Designing a minibinder against RusA

The target is the crossover junction endodeoxyribonuclease RusA from Dichelobacter nodosus.

Target sequence: MSVHTFKALLPMPPSVNHYYRRRGSHVYLSDEARIFRRDVVLKTIGKIPNKKRWFDKEQRLAMTVTLYPTNRRSFDIDNRLKALLDVLQEIGVYHNDNQIDDLRVVRGAVVKRELGFCVVEVKPC

Starting binder sequence: MEELVREVVSRLKEEAPDFEIGYERKGENSFRIYFRFKDKNASRSERRRRSREFREMIRHSFDLLGEFDEIEIVDEDEE

Computed backbone of the complex, before any changes:
Amino acid sequence: MSVHTFKALLPMPPSVNHYYRRRGSHVYLSDEARIFRRDVVLKTIGKIPNKKRWFDKEQRLAMTVTLYPTNRRSFDIDNRLKALLDVLQEIGVYHNDNQIDDLRVVRGAVVKRELGFCVVEVKPC
Amino acid sequence: MEELVREVVSRLKEEAPDFEIGYERKGENSFRIYFRFKDKNASRSERRRRSREFREMIRHSFDLLGEFDEIEIVDEDEE
Repeated sequence: MSVHTFKALLPMPPSVNHYYRRRGSHVYLSDEARIFRRDVVLKTIGKIPNKKRWFDKEQRLAMTVTLYPTNRRSFDIDNRLKALLDVLQEIGVYHNDNQIDDLRVVRGAVVKRELGFCVVEVKPC
Repeated sequence: MEELVREVVSRLKEEAPDFEIGYERKGENSFRIYFRFKDKNASRSERRRRSREFREMIRHSFDLLGEFDEIEIVDEDEE
């Protein structure tokens, strides 16, 4: 079997509570979500071939997300996935996030950096 | 806006060292991206294929960002 892992160090995804903004009946992406998406796109330019996905449409996937915060304050680890899954699909890691059968989210160590980050790993399962 | 274009071009240089790439501003949110395949000894068909692929990479990168009024992409070898 081919071992074909996608692995990337990405910015900390925004929480889902800060992903959308509402103005009247209009819903749009927040500035935080737009910046996260932009930064992921910039970091992954050229890493995935044009017109191709890293994984084929029929491939079942396991994903591990490790979140590295900058402080010891408690935070929910399960509400940052929407932004991450959406952008990984958009840049071409997979065709659809419904290909993911096994999803693990891990709270990583506190890091001495200006900003938190995450490490994402996607592989066949 | 121009800072973002500069970063995209920088990343494209890193990913495609076989190409020269630059940009110039055409308006407030409009830019021209120009490129050239470096290897003059490559066959005409290989040069055409590589240039087409790189143009698509440039277009895709800017389309994903979606913040621009116009991005014109110019292959300098076609001038």

All structures and binding effects described here are computed, not measured.

Round 1 combines Leu65Ala + Glu67Trp. Binder Leu65, in the second helix, rests against target Arg38 and Val41, while Glu67, in a loop, grazes target Arg34. What the pair is predicted to do to binding is weaken it. No reliable placement of the binder emerges. Alanine may leave a gap over Val41, but the two edits cannot be separated.

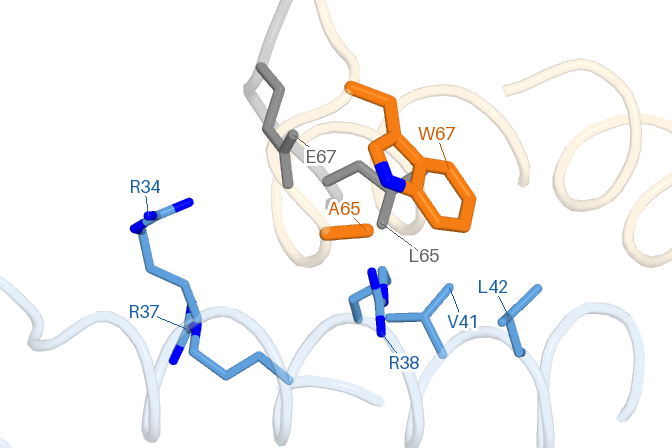
Leu65Ala + Glu67Trp near target Arg34, Arg38 and Val41, with old side chains gray, new ones orange and target residues blue. Here and below, any dashes link polar atoms that lie close in one sampled model; the text counts only contacts that most of the models share.

Round 2 tries Arg11Glu in the first helix, where the arginine lies against target Ile45. Relative to the best design so far, the variant sharply reduces predicted binding. Its position on the target becomes uncertain. Arginine's long hydrocarbon stem may cover Ile45 better than the shorter glutamate can.

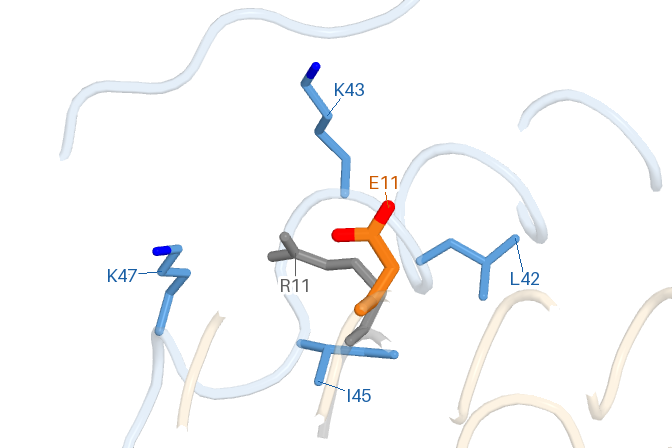
Arg11Glu with target Leu42, Lys43, Ile45 and Lys47.

Round 3 tries Met57Lys, at a second-helix residue that sits against target Gly46. Should the binder carry this edit, its affinity is expected to fall. The lysine only brushes target Gly46 and Asn50, and binder Leu4 loses target Leu42. Glycine leaves the backbone exposed, and neutral methionine probably settles there more easily than a charged amine.

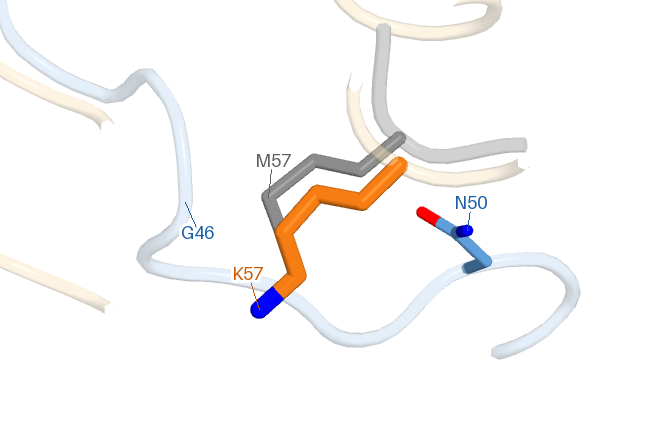
Met57Lys with target Gly46 and Asn50.

In round 4, Val8Met replaces a first-helix valine that touches target Ile45. The edit is predicted to weaken binding. Methionine reaches both Leu42 and Ile45 on the target, but binder Arg11 loses Ile45, and binder Glu15 loses its contact and salt bridge with target Lys47. The longer side chain may displace its own helix.

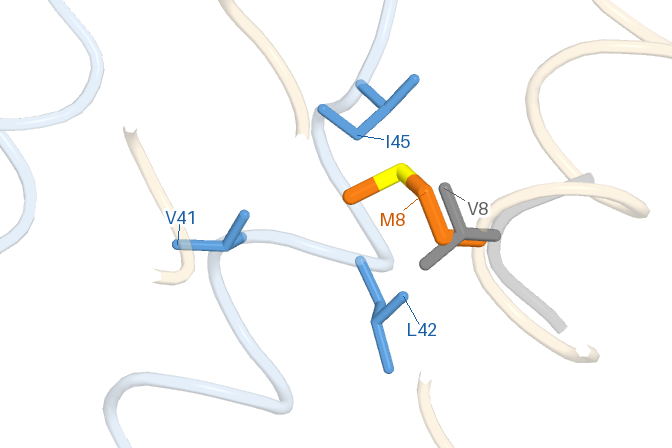
Val8Met with target Val41, Leu42 and Ile45.

Round 5 combines Ser61Gln + Glu67Leu. Ser61, in the second helix, sits against target Ile45, and Glu67 lightly touches target Arg34. What this variant does to modelled binding is reduce it greatly. The complex has no dependable arrangement. Glutamine may be too large for serine's space, though the loop edit could also be responsible.

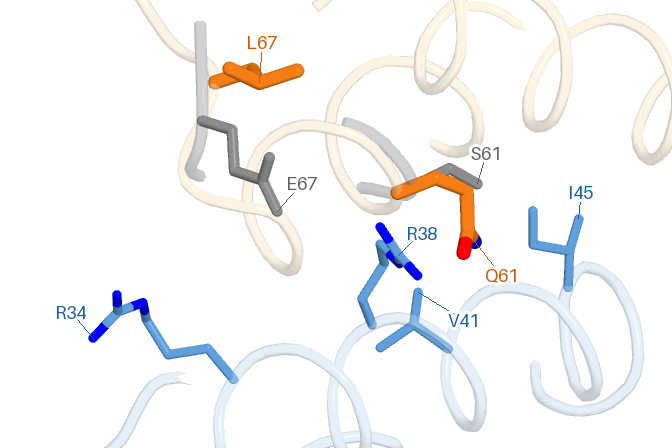
Ser61Gln + Glu67Leu with target Arg34, Arg38, Val41 and Ile45.

Round 6 combines Glu56Lys + Leu65Trp. Glu56, in the second helix, forms a salt bridge with target Lys51, and Leu65 covers target Arg38 and Val41. With both edits, predicted affinity falls steeply. The binder cannot be placed reliably. Charge repulsion from Lys51 and crowding by tryptophan are both plausible causes.

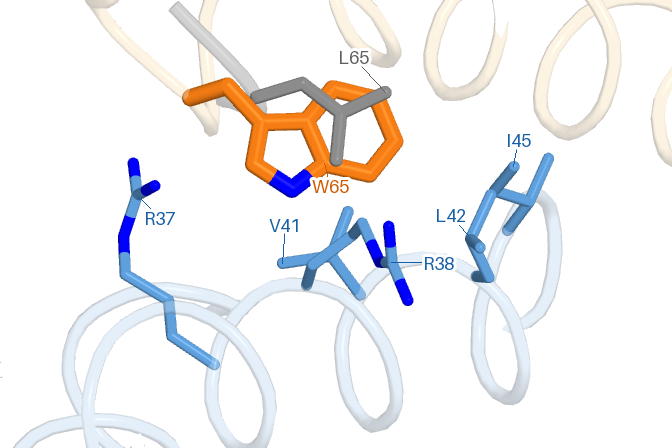
Leu65Trp, one of this round's edits, with target Arg38, Val41 and their neighbours.

Round 7 takes Leu65Trp alone, changing the same contact with target Arg38 and Val41. What it does to computed binding is weaken it severely. Again no trustworthy complex emerges, suggesting that the rigid double ring does not fit against the target helix. Since this edit suffices for a large loss, round 6 says little about Glu56Lys.

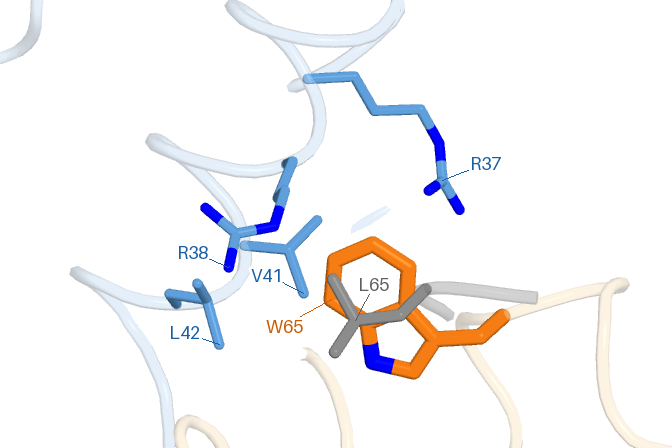
Leu65Trp with target Arg37, Arg38, Val41 and Leu42.

Round 8 tries Glu15Ser in the first helix. The glutamate touches target Gly46 and Lys47 and forms a salt bridge with the latter. Against the best design so far, still the starting sequence, predicted binding is essentially unchanged, and the edit is not kept. Serine just skims target Ile45 and Gly46. The bridge apparently adds little, as is common for ion pairs exposed to water.

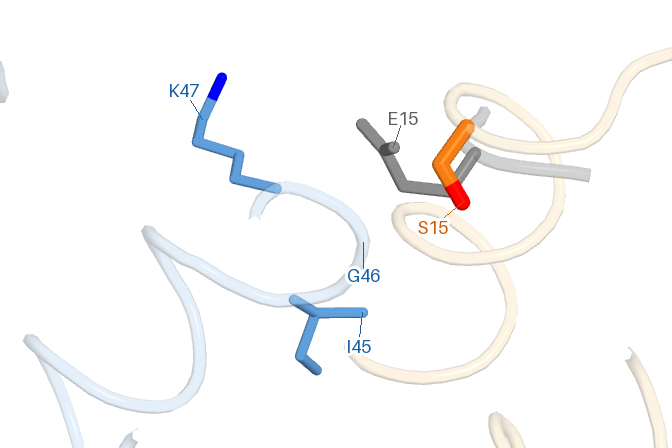
Glu15Ser with target Ile45, Gly46 and Lys47.

Round 9 combines Val8Thr + His60Arg. Val8 touches target Ile45, while His60, in the second helix, grazes target Asn50. Should the binder carry both, its affinity is expected to rise, and this becomes the best design so far. Thr8 meets target Leu42, and Arg60 hydrogen bonds to the backbone of target Ile91, although binder Arg11 loses Ile45 and Glu15 no longer lies closely against target Lys47. Arginine's reach to the backbone could explain the gain, but neither edit is tested alone.

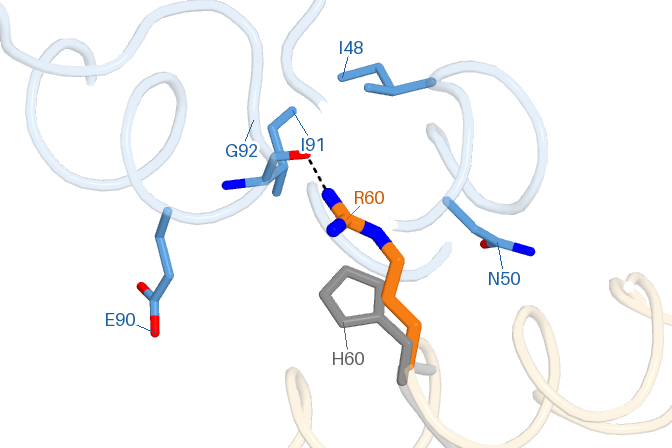
His60Arg with target Ile48, Asn50, Glu90, Ile91 and Gly92.

Round 10 combines Leu65Gly + Glu67Lys. Leu65 still covers target Arg38 and Val41, and Glu67 now forms a salt bridge with target Arg34. The pair is predicted to weaken binding greatly. No binding position is well supported. Glycine removes a nonpolar side chain and tends to loosen helices, while lysine may repel Arg34, so either could contribute.

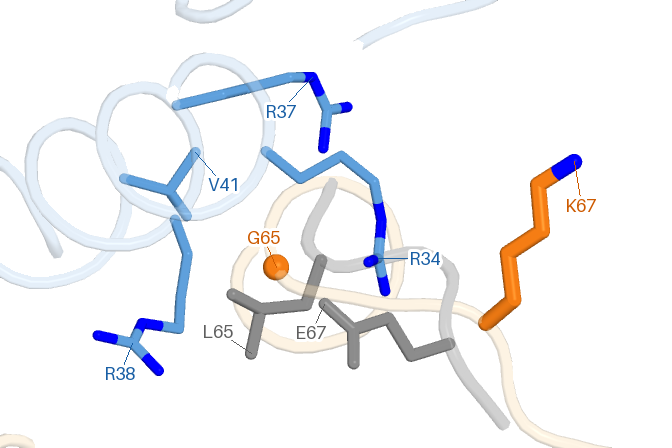
Leu65Gly + Glu67Lys laid onto the earlier design's pose, with target Arg34, Arg37, Arg38 and Val41.

Round 11 tries Glu15Ala. Here the glutamate touches target Ile45 and Gly46 and keeps its salt bridge to Lys47. What the variant does to predicted binding is improve it, so the edit is carried forward. Ala15 rests on Ile45, and binder Arg11 gains contacts with target Leu42 and Ile45. Alanine is less polar and more helix-forming than serine, which may explain their different results, though they were tried in different backgrounds.

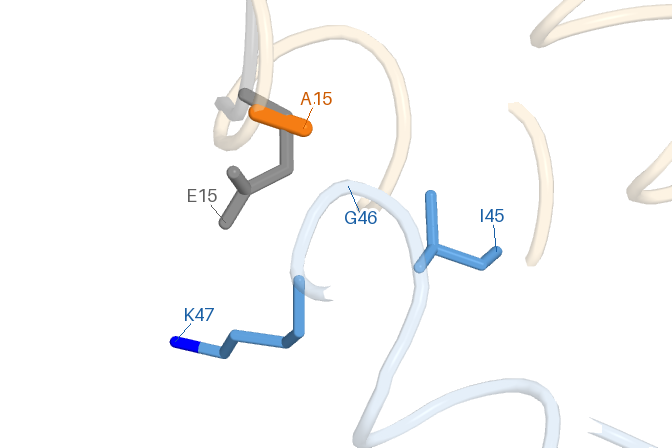
Glu15Ala with target Ile45, Gly46 and Lys47.

Round 12 combines Glu7Asp + Leu64Phe. Glu7, in the first helix, lies against target Leu42. Leu64, in the second, touches target Val41 and Glu90 and has a backbone hydrogen bond with target Arg37. With these edits, expected affinity drops sharply. The binder's placement is unresolved. Aspartate may be too short to reach Leu42, or phenylalanine too bulky for leucine's niche.

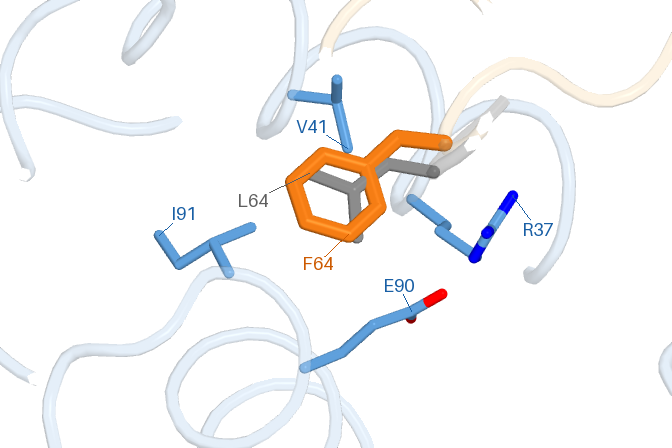
Leu64Phe with target Arg37, Val41, Glu90 and Ile91.

Round 13 combines Arg11Tyr + Glu67Ser. Arg11 spans target Leu42 and Ile45, whereas Glu67 now has no lasting target contact. What the pair does to modelled binding is weaken it greatly. Tyr11 keeps Leu42 but loses Ile45, and Ser67 stays out of contact. A stiff ring may follow this surface poorly, though the tyrosine's effect is not isolated.

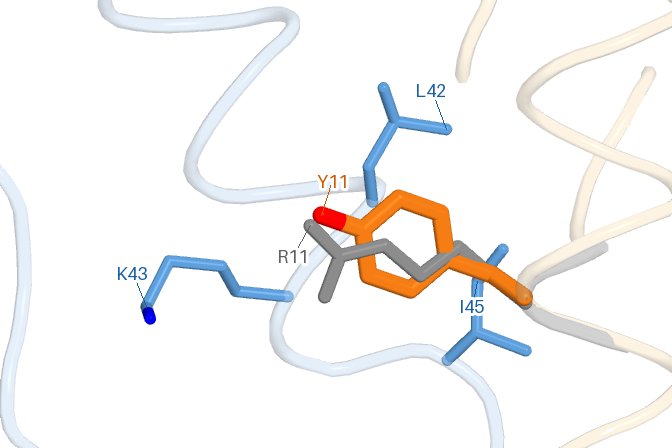
Arg11Tyr with target Leu42, Lys43 and Ile45.

Round 14 combines Phe54Leu + Arg60Lys. Phe54, in the second helix, makes no persistent target contact, and Arg60 bonds to the backbone of target Ile91. The variant improves predicted binding and becomes the best design so far. Lys60 hydrogen bonds to the backbones of target Pro49 and Ile91 and lies against Asn50. Binder Met57 gains target Ile45 and Leu64 gains Ile91, while Ala15 loses Ile45. Lysine's compact amine may fit well between two carbonyls, but Leu54, still out of contact, could help from within the binder.

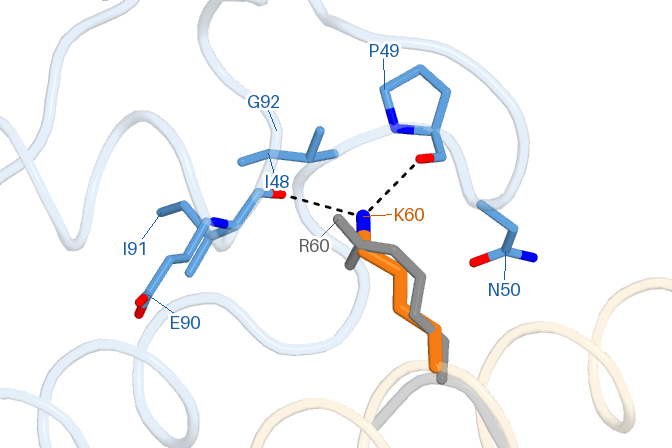
Arg60Lys with target Pro49, Asn50, Ile91 and their neighbours.

Round 15 combines Arg11Ile + Glu56His. Arg11 covers target Leu42 and Ile45, and Glu56 touches target Asn50 and Lys51, forming a salt bridge with the lysine. Should the binder carry both edits, its predicted affinity falls a long way. The new side chains keep the same neighbours, but the bridge disappears and binder Lys60 loses Asn50. The missing charge pair may matter, as may isoleucine's branched shape.

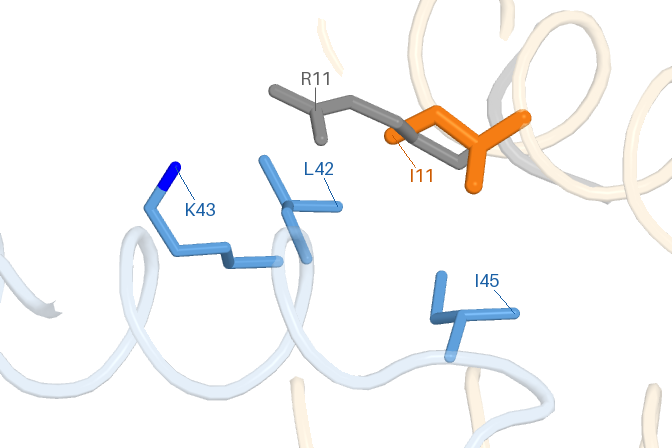
Arg11Ile with target Leu42, Lys43 and Ile45.

Round 16 returns to Arg11Glu, with the arginine now spanning target Leu42 and Ile45. The edit is computed to weaken binding, though less severely than in round 2. Glutamate keeps both contacts, so these do not explain the loss. Arginine's length and flexibility may matter, since every substitute tried here is shorter or stiffer.

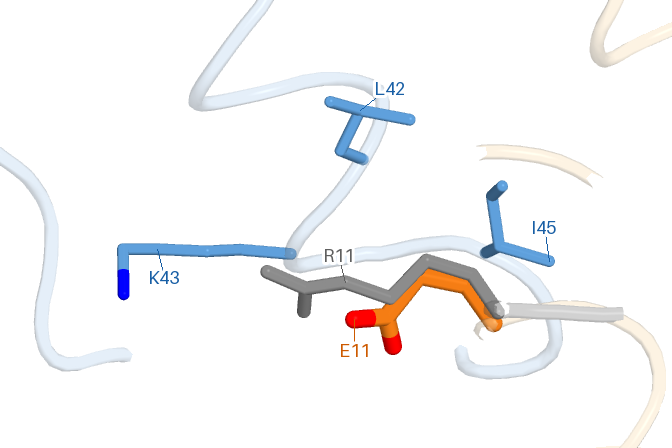
Arg11Glu with target Leu42, Lys43 and Ile45.

Round 17 tries Lys60Leu, replacing the residue that bonds to the backbones of target Pro49 and Ile91 and touches Asn50. What this variant does to predicted binding is reduce it greatly. Leucine only grazes Asn50, and binder Leu64 loses Ile91. Binder Glu67 regains its salt bridge with target Arg34, but this does not compensate. The likely reason is that leucine's side chain cannot donate hydrogen bonds.

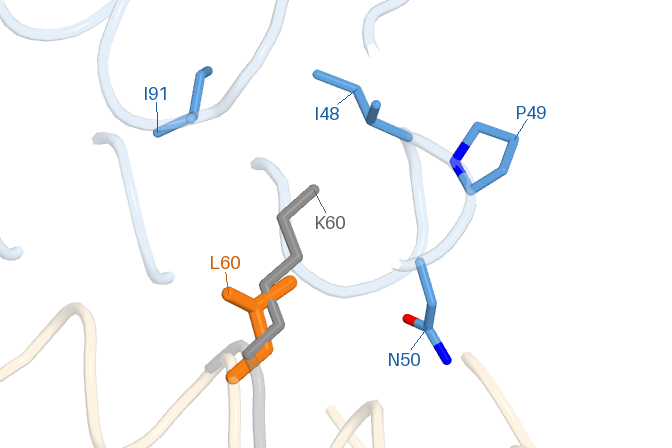
Lys60Leu with target Ile48, Pro49, Asn50 and Ile91.

The best design overall comes from round 14 and carries Val8Thr + Glu15Ala + Phe54Leu + His60Lys relative to the start. Its predicted binding is far better, and its interface is modelled with confidence.

Final binder sequence: MEELVRETVSRLKEAAPDFEIGYERKGENSFRIYFRFKDKNASRSERRRRSRELREMIRKSFDLLGEFDEIEIVDEDEE

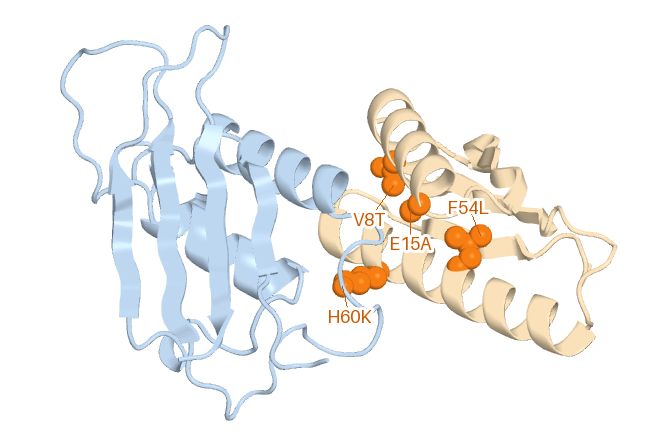
The final complex, with the target pale blue, the binder pale orange and side chains that differ from the start as orange spheres.

For this target, the predictions favor close coverage of the nonpolar patch formed by its Val41, Leu42 and Ile45. The binder's first helix supplies Leu4 beside target Arg38, the stems of Glu7 and Arg11 over Leu42, and Arg11 and Leu12 over Ile45. The second supplies neutral Met57 and small Ser61 against Ile45, with leucines at 64 and 65 against Val41. Binder position 15 does best with alanine, and position 8 appears to suit something compact, such as valine or threonine.

Beside the patch, the predictions favor a long, positively charged hydrogen-bond donor at binder position 60, with lysine reaching the backbones of target Pro49 and Ile91. An acid at binder position 56, paired with target Lys51, is reasonable to keep, although it is never changed alone. The clearest edits to avoid in the binder are glutamate at 11, methionine at 8, lysine at 57, leucine at 60 and tryptophan at 65. Shrinking Leu65 or enlarging Ser61 or Leu64 also looks unfavorable, but that evidence comes only from paired edits.